# Designing a minibinder for ureidoglycolate lyase

Target, ureidoglycolate lyase from Pseudomonadota: MKRLSPRPLDADSFRPFGEVIEPDNSTEIRLINNGTTTRFHDIAPVDVASGGGHALISIFRGKPFSLPLEISMLERHPLGSQAFMPLEGRPYLVVVAPDRDGQPGEPVAFLASGRQGVSYAKGTWHHPLIALEDVSDFLVVDRGGTGSNLVEFLLPEPVRVDPI

Starting minibinder: SEQEEFDAAIKPYKKLRKALRALRNAVVLPKPVDEAAVSEAYEQVRRDFEEARKPELFRPAAERDLERAERNVEMAREKIAEQREEAAR

The two are predicted to dock like this:
Amino acid sequence: MKRLSPRPLDADSFRPFGEVIEPDNSTEIRLINNGTTTRFHDIAPVDVASGGGHALISIFRGKPFSLPLEISMLERHPLGSQAFMPLEGRPYLVVVAPDRDGQPGEPVAFLASGRQGVSYAKGTWHHPLIALEDVSDFLVVDRGGTGSNLVEFLLPEPVRVDPI
Amino acid sequence: SEQEEFDAAIKPYKKLRKALRALRNAVVLPKPVDEAAVSEAYEQVRRDFEEARKPELFRPAAERDLERAERNVEMAREKIAEQREEAAR
């Protein structure tokens, strides 16, 4: 059984999979409203227009998992990006994989702090939401519209995510 | 191991990201733009890009990052022109 050790979520390491939502990952810092507001501009795109799609804002409520955790599947959304921002400051787990000819390559596990969101780039292999510690709400921005926007892949063997 | 391969691939990319943040800060922080500092920062981005694009996993990200750096340089040229006009009054 393959084993993953979660690494701290880091914007640079996450770049093949998407963007980390945090002030330090902005493309530009703008001082606006006569100096009373700092805008950490353009952290992640909302890329949902494929096939005539549109953006949705939802709240996902995740029951917590415990580590170690076995992962048996990954999914991807070929028509849209999907962003998650924790609302209660609790850590969570992010498991992603690169695409290799329509299948996931080797997974990577990240431990995200409760101050970091993620936005999966369109088509990125990932595991569904994995909350830790307690029931946790996430602000989610993803795609509404027609078309096939879910691809699931059952892993040939389960992958174990080790404790932190 | 595969984790070691990932870490080896990220290393040149992190150097590019550091150079990009330095260029961004030279252009977009609310202070006068120094033309020599922007030029030096952009040249460092160019050098680090050549190494960062070699690993396949990070290549698309590095290419998008270079495009953004070029937009930052154009923004800097506009700000420098404005600064020179104000200084000439």
């Amino acid at each position: 059984m393959k084993r993953l050790s979660p690494r701290p979520l880091d914007a640079d390491s996450f770049r093949p999979f998407g963007e980390v939502i945090e002030p330090d990952n902005s493309t530009e810092i703008r001082l606006i409203n006569n100096g009373t507001t700092t805008r950490f501009h353009d952290i992640a795109p909302v890329d949902v227009a494929s096939g005539g799609g549109h953006a949705l804002i939802s709240i996902f409520r995740g029951k917590p998992f415990s580590l170690p955790l076995e992962i048996s599947m990954l999914e991807r959304h070929p028509l849209g990006s999907q962003a998650f921002m924790p609302l209660e400051g609790r850590p969570y787990l992010v498991v992603v994989a690169p695409d290799r000819d329509g299948q996931p390559g080797e997974p990577v596990a990240f431990l995200a702090s409760g101050r970091q969101g993620v936005s999966y780039a369109k088509g990125t292999w990932h595991h569904p939401l994995i909350a830790l510690e307690d029931v946790s709400d996430f602000l989610v921005v993803d795609r509404g519209g027609t078309g096939s926007n879910l691809v699931e892949f059952l892993l040939p063997e389960p992958v174990r995510v080790d404790p932190i | 191991s595969e984790q070691e391969e990932f870490d080896a691939a990220i290393k040149p990319y992190k150097k590019l990201r550091k150079a990009l943040r330095a260029l961004r800060n030279a252009v977009v922080l609310p202070k006068p733009v120094d033309e020599a500092a922007v030029s030096e920062a952009y040249e460092q981005v160019r050098r680090d890009f050549e190494e960062a694009r070699k690993p396949e996993l990070f290549r698309p990200a590095a290419e998008r990052d270079l495009e953004r750096a070029e937009r930052n340089v154009e923004m800097a040229r506009e700000k420098i022109a404005e600064q020179r006009e104000e200084a000439a009054r």

All structures and binding changes described here are computational predictions, not experimental observations.

## Step 1. What does A61→Q do to the starting binder?

Prediction: Binding is predicted to weaken greatly, so the starting design remains the baseline, the best design so far. In binder helix 3, alanine and glutamine both rest against target R15, but with glutamine, binder R64 no longer lies near that arginine. The larger side chain may crowd this spot.

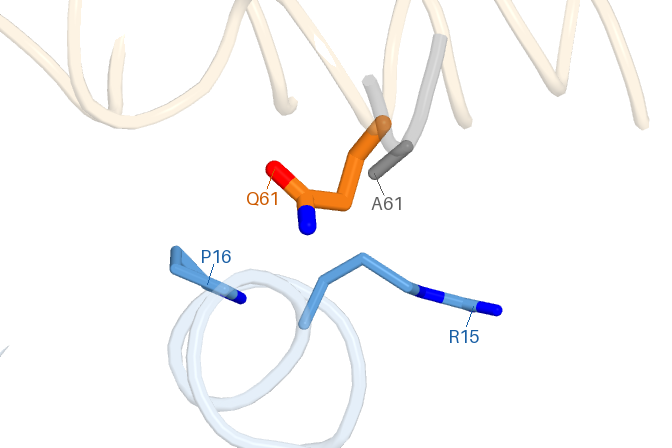
A61→Q beside target R15 and P16, with the old side chain gray, the new one orange and target residues blue. Here and below, any dashes link polar atoms that lie close in one sampled model; the text counts only contacts that most of the models share.

## Step 2. How does I10→L affect binding?

Prediction: Predicted affinity increases, and L10 enters the baseline. Both isomers touch target S13 from binder helix 1, so the contacts alone do not explain the gain. Leucine generally suits helices better, which may contribute.

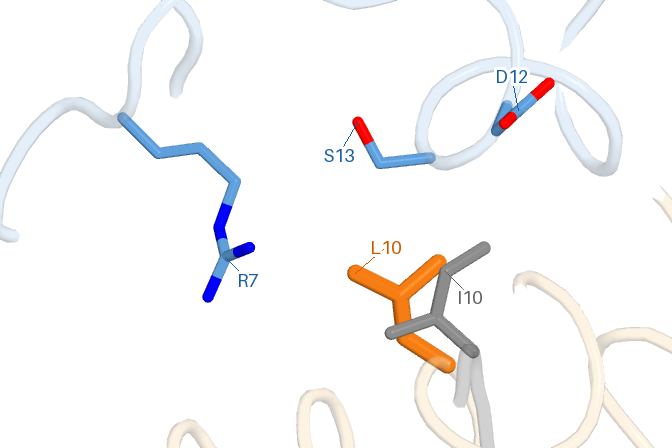
I10→L near target R7, D12 and S13.

## Step 3. What follows from R68→I?

Prediction: Predicted affinity is about the same, and the baseline keeps R68. This helix 3 arginine only grazes target T27, and isoleucine makes no lasting contact, so there is apparently little to lose.

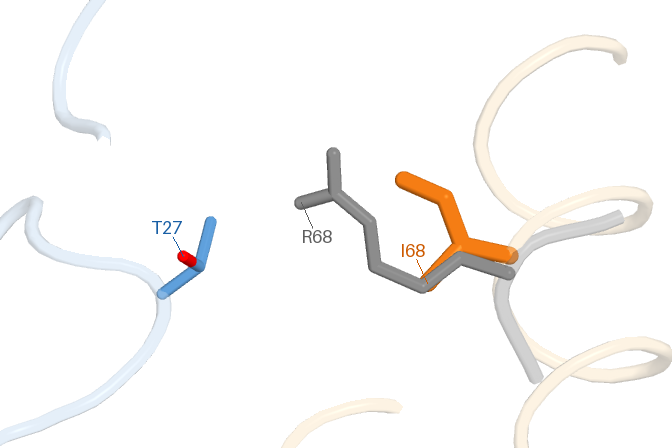
R68→I beside target T27.

## Step 4. How does A61→E fare?

Prediction: It underperforms badly in silico and is set aside. Alanine lies against target R15, whereas glutamate cannot be placed reliably, leaving no contacts to interpret. An opposite charge nearby is evidently not enough to recommend a mutation.

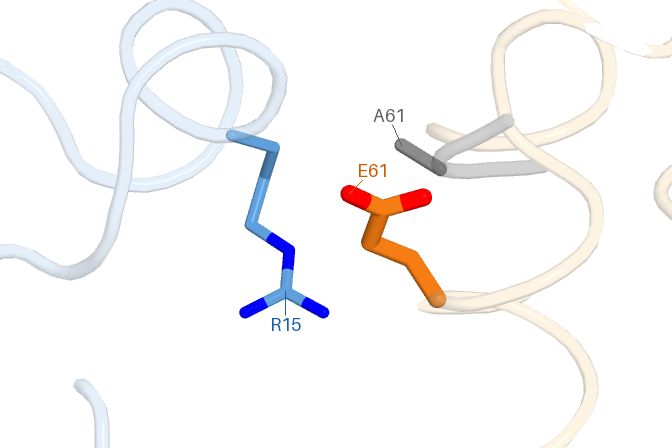
A61→E beside target R15.

## Step 5. What does Q3→D change?

Prediction: Predicted binding is essentially unchanged, so Q3 stays. In helix 1, glutamine's hydrogen bond to the backbone of target S5 gives way to aspartate's salt bridge with target R7. The two interactions may be of similar worth.

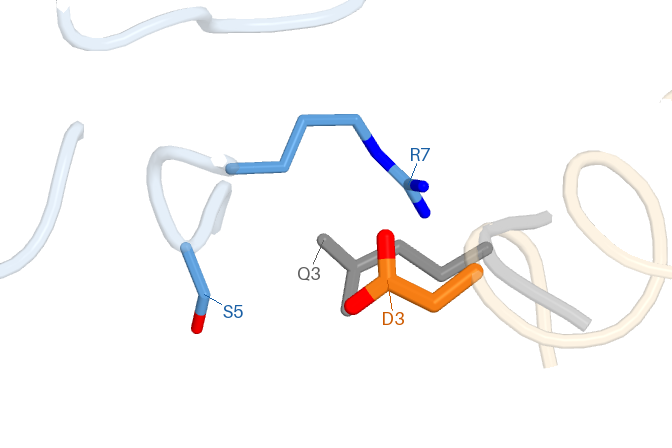
Q3→D near target S5 and R7.

## Step 6. What is the effect of D65→E?

Prediction: The mutation is predicted to destabilize the complex severely, and D65 stays. Either acid forms a salt bridge from helix 3 to target R15. Elsewhere, binder F6 loses target V108 and binder F58 loses target S13, while binder L10 and R17 gain contacts. Accommodating glutamate's extra methylene may shift the binder unfavorably.

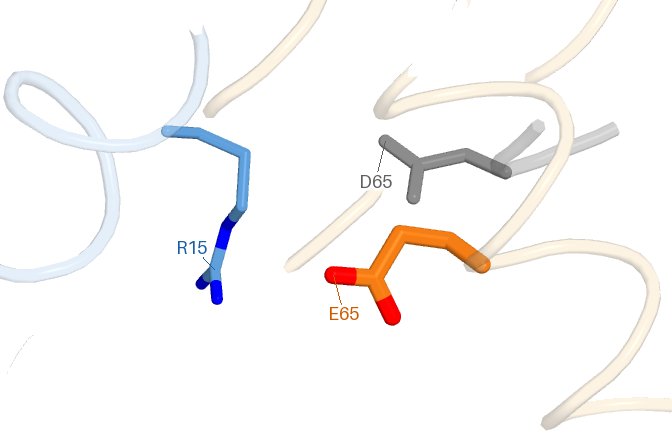
D65→E beside target R15.

## Step 7. What happens with R21→G/A61→E?

Prediction: Predicted affinity is far lower, and neither mutation is kept. Glycine removes a salt bridge from helix 1 to target D12. Binder E61 touches target R15, but that arginine loses its hydrogen bond with binder Y13 and its salt bridge with binder D65. Since A61→E alone is very costly in step 4, glycine's share is unclear.

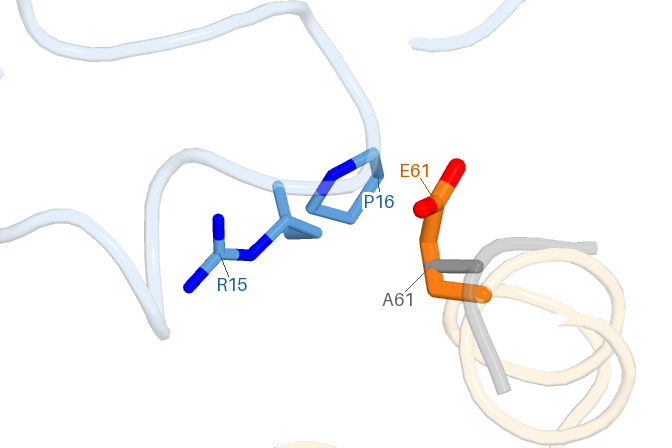
A61→E near target R15 and P16.

## Step 8. How does F6→Y/L10→A compare with the baseline?

Prediction: The pair is predicted to weaken binding and is dropped. In helix 1, tyrosine retains phenylalanine's packing with target R7 and V108, adds target F17, and hydrogen-bonds to the backbone of target S13 instead of packing there. Alanine gives up leucine's contact with target S13. Reduced packing around that serine may be responsible, but neither mutation is tested alone.

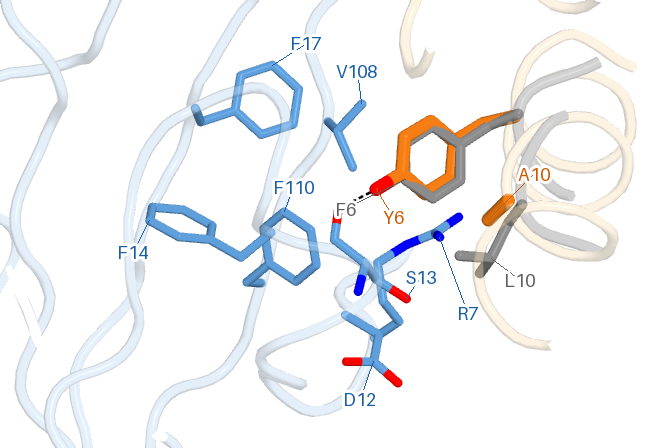
F6→Y/L10→A among target residues including R7, S13, F17 and V108.

## Step 9. What does F58→S do?

Prediction: Predicted affinity decreases sharply, so F58 remains. From helix 3, its ring covers target S13 and P16, while serine finds no stable partner. New contacts from binder L10 and K14 to those residues apparently cannot replace the broad nonpolar ring.

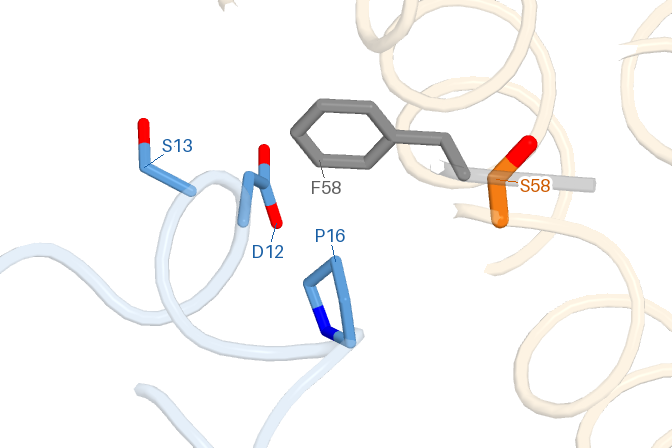
F58→S near target D12, S13 and P16.

## Step 10. How does Y13→E affect the complex?

Prediction: It is predicted to destabilize the complex greatly, and Y13 is retained. This helix 1 tyrosine lies against target D12 and R15 and hydrogen-bonds to the latter. Glutamate offers only a salt bridge with target R15. The likely costs are lost aromatic packing and a negative charge in the neighborhood of target D12.

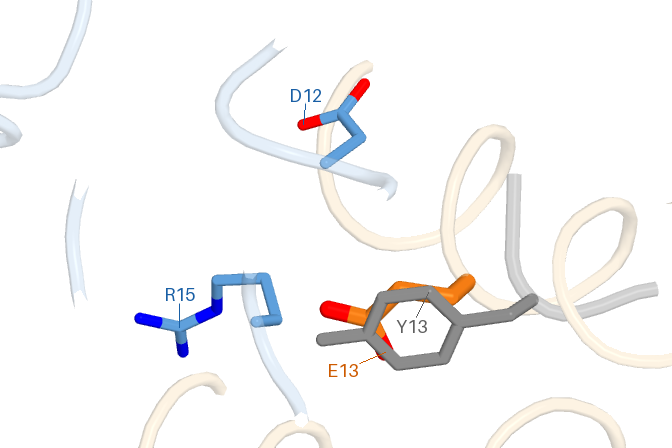
Y13→E beside target D12 and R15.

## Step 11. What follows from F6→L?

Prediction: Predicted affinity is much lower, and F6 stays. Phenylalanine spans target R7, S13 and V108, whereas leucine reaches only V108. Among other shifts, binder E2 loses its salt bridge with target K2, and binder L57 leaves target P98. Hydrophobicity alone seems insufficient without the ring's size and shape.

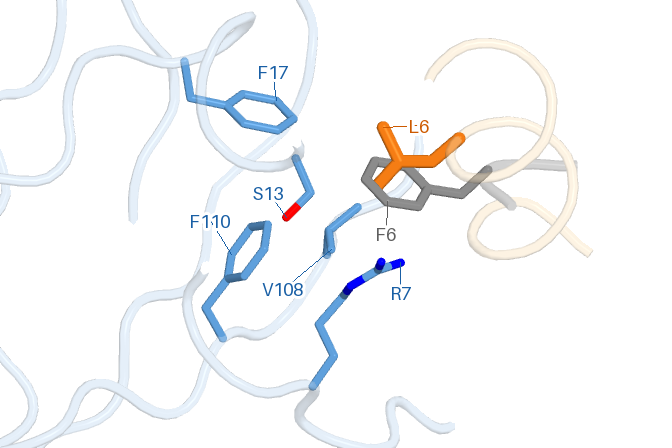
F6→L among target R7, S13, F17, V108 and F110.

## Step 12. How does Q3→E fare?

Prediction: It performs about as well as the baseline in silico and is not adopted. Glutamate gives up the hydrogen bond to the backbone of target S5 and merely brushes target R7. Together with step 5, this suggests that the bond matters little.

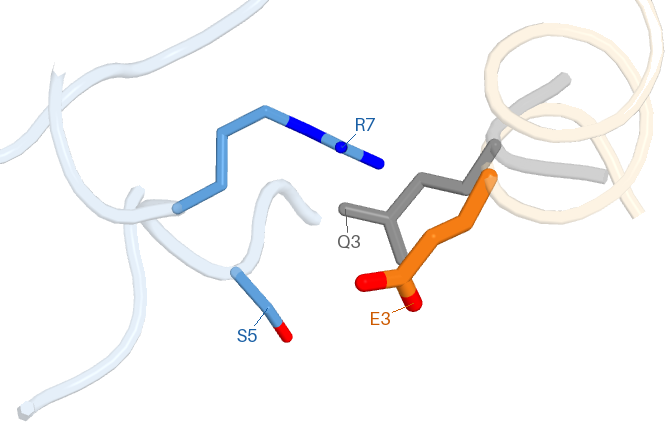
Q3→E near target S5 and R7.

## Step 13. What is the effect of L10→R?

Prediction: Predicted affinity decreases, so L10 stays. Arginine preserves leucine's contact with target S13 but brings a positive charge close to target R7. Repulsion is a plausible cause.

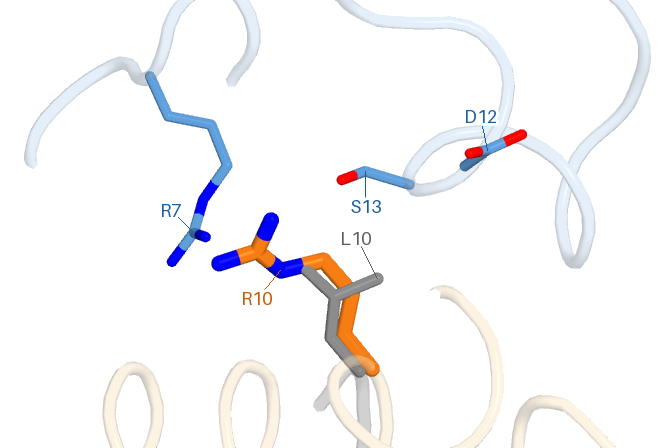
L10→R near target R7, D12 and S13.

## Step 14. What happens with E2→A/K14→R?

Prediction: The pair is predicted to strengthen binding, and both helix 1 mutations join the baseline. Alanine still touches target E106 and removes the like-charge pairing with it, at the price of a salt bridge with target K2. Arginine keeps lysine's salt bridge with target D10 and its packing against target D12, and now forms a salt bridge with that aspartate too. Less repulsion, broader charge pairing or both could explain the gain.

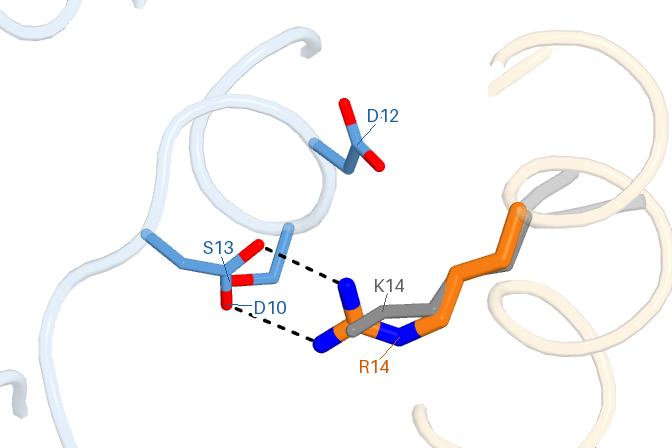
K14→R near target D10, D12 and S13.

## Step 15. What does V28→F change?

Prediction: It is predicted to stabilize the complex, and F28 is carried forward. Valine has no persistent target contact, while phenylalanine reaches from helix 1 to target strand residues E28 and I29. The larger side chain probably helps by burying more surface.

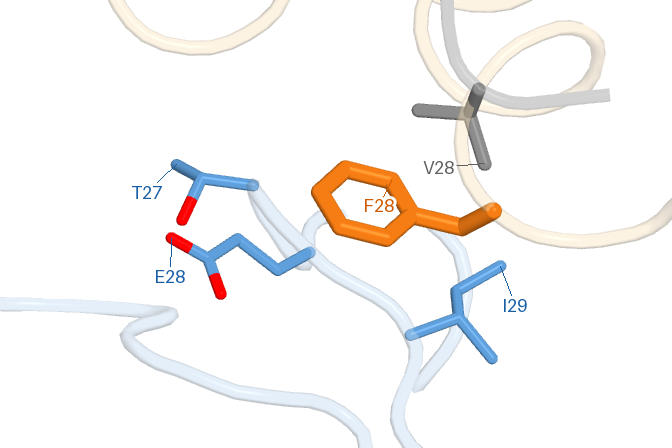
V28→F beside target T27, E28 and I29.

## Step 16. How does L10→V compare with the baseline?

Prediction: Predicted affinity is roughly level, and L10 remains. Leucine touches target D12 and S13, and valine only the serine. Binder R14 also ceases to lie near the like-charged target R7, possibly offsetting the lost packing. Valine branches near the backbone just as isoleucine does, so helix preference is at best a partial explanation of step 2.

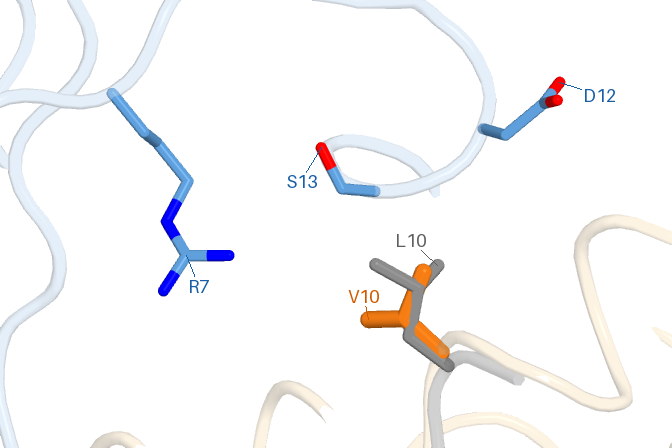
L10→V near target R7, D12 and S13.

## The best design and what the target favors

The highest-ranked variant carries E2→A/I10→L/K14→R/V28→F. It far outperforms the starting design in silico, and its interface is modelled with confidence.

Final minibinder: SAQEEFDAALKPYRKLRKALRALRNAVFLPKPVDEAAVSEAYEQVRRDFEEARKPELFRPAAERDLERAERNVEMAREKIAEQREEAAR

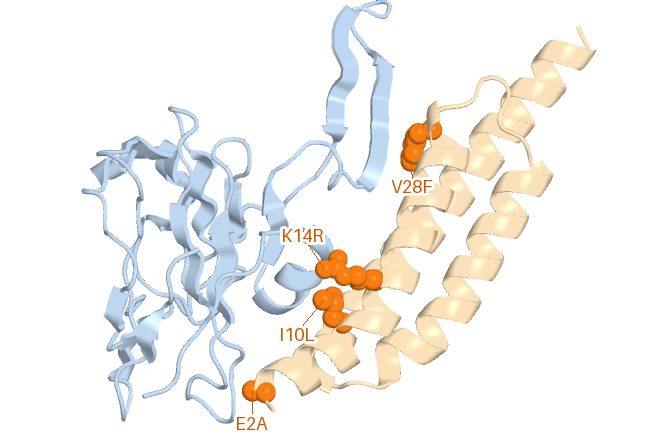
The whole final complex, with the target pale blue, the binder pale orange and side chains that differ from the start as orange spheres.

The predictions favor aromatic side chains at the heart of the interface: binder F6 against target R7, S13, F17 and V108, binder Y13 against target D12 and R15, and binder F58 against target S13 and P16. Another ring, binder F28, extends the interface to target E28 and I29. At binder position 10, leucine is preferred to isoleucine or arginine, with valine comparable to leucine.

Around target R15, they favor a small residue at binder position 61 and the shorter acid, aspartate, at 65. Target D12 is met by binder R14, R17 and R21, the first also pairing with target D10, although none of these arginines is tested alone. Binder A2 is likewise supported only alongside R14. Binder positions 3 and 68 tolerate the replacements tried.

The predictions argue against trading the central rings for smaller side chains, lengthening binder residues 61 or 65, or putting a positive charge at binder position 10. Even with a salt bridge to target R15, a side chain of a different size or shape can lower predicted affinity sharply.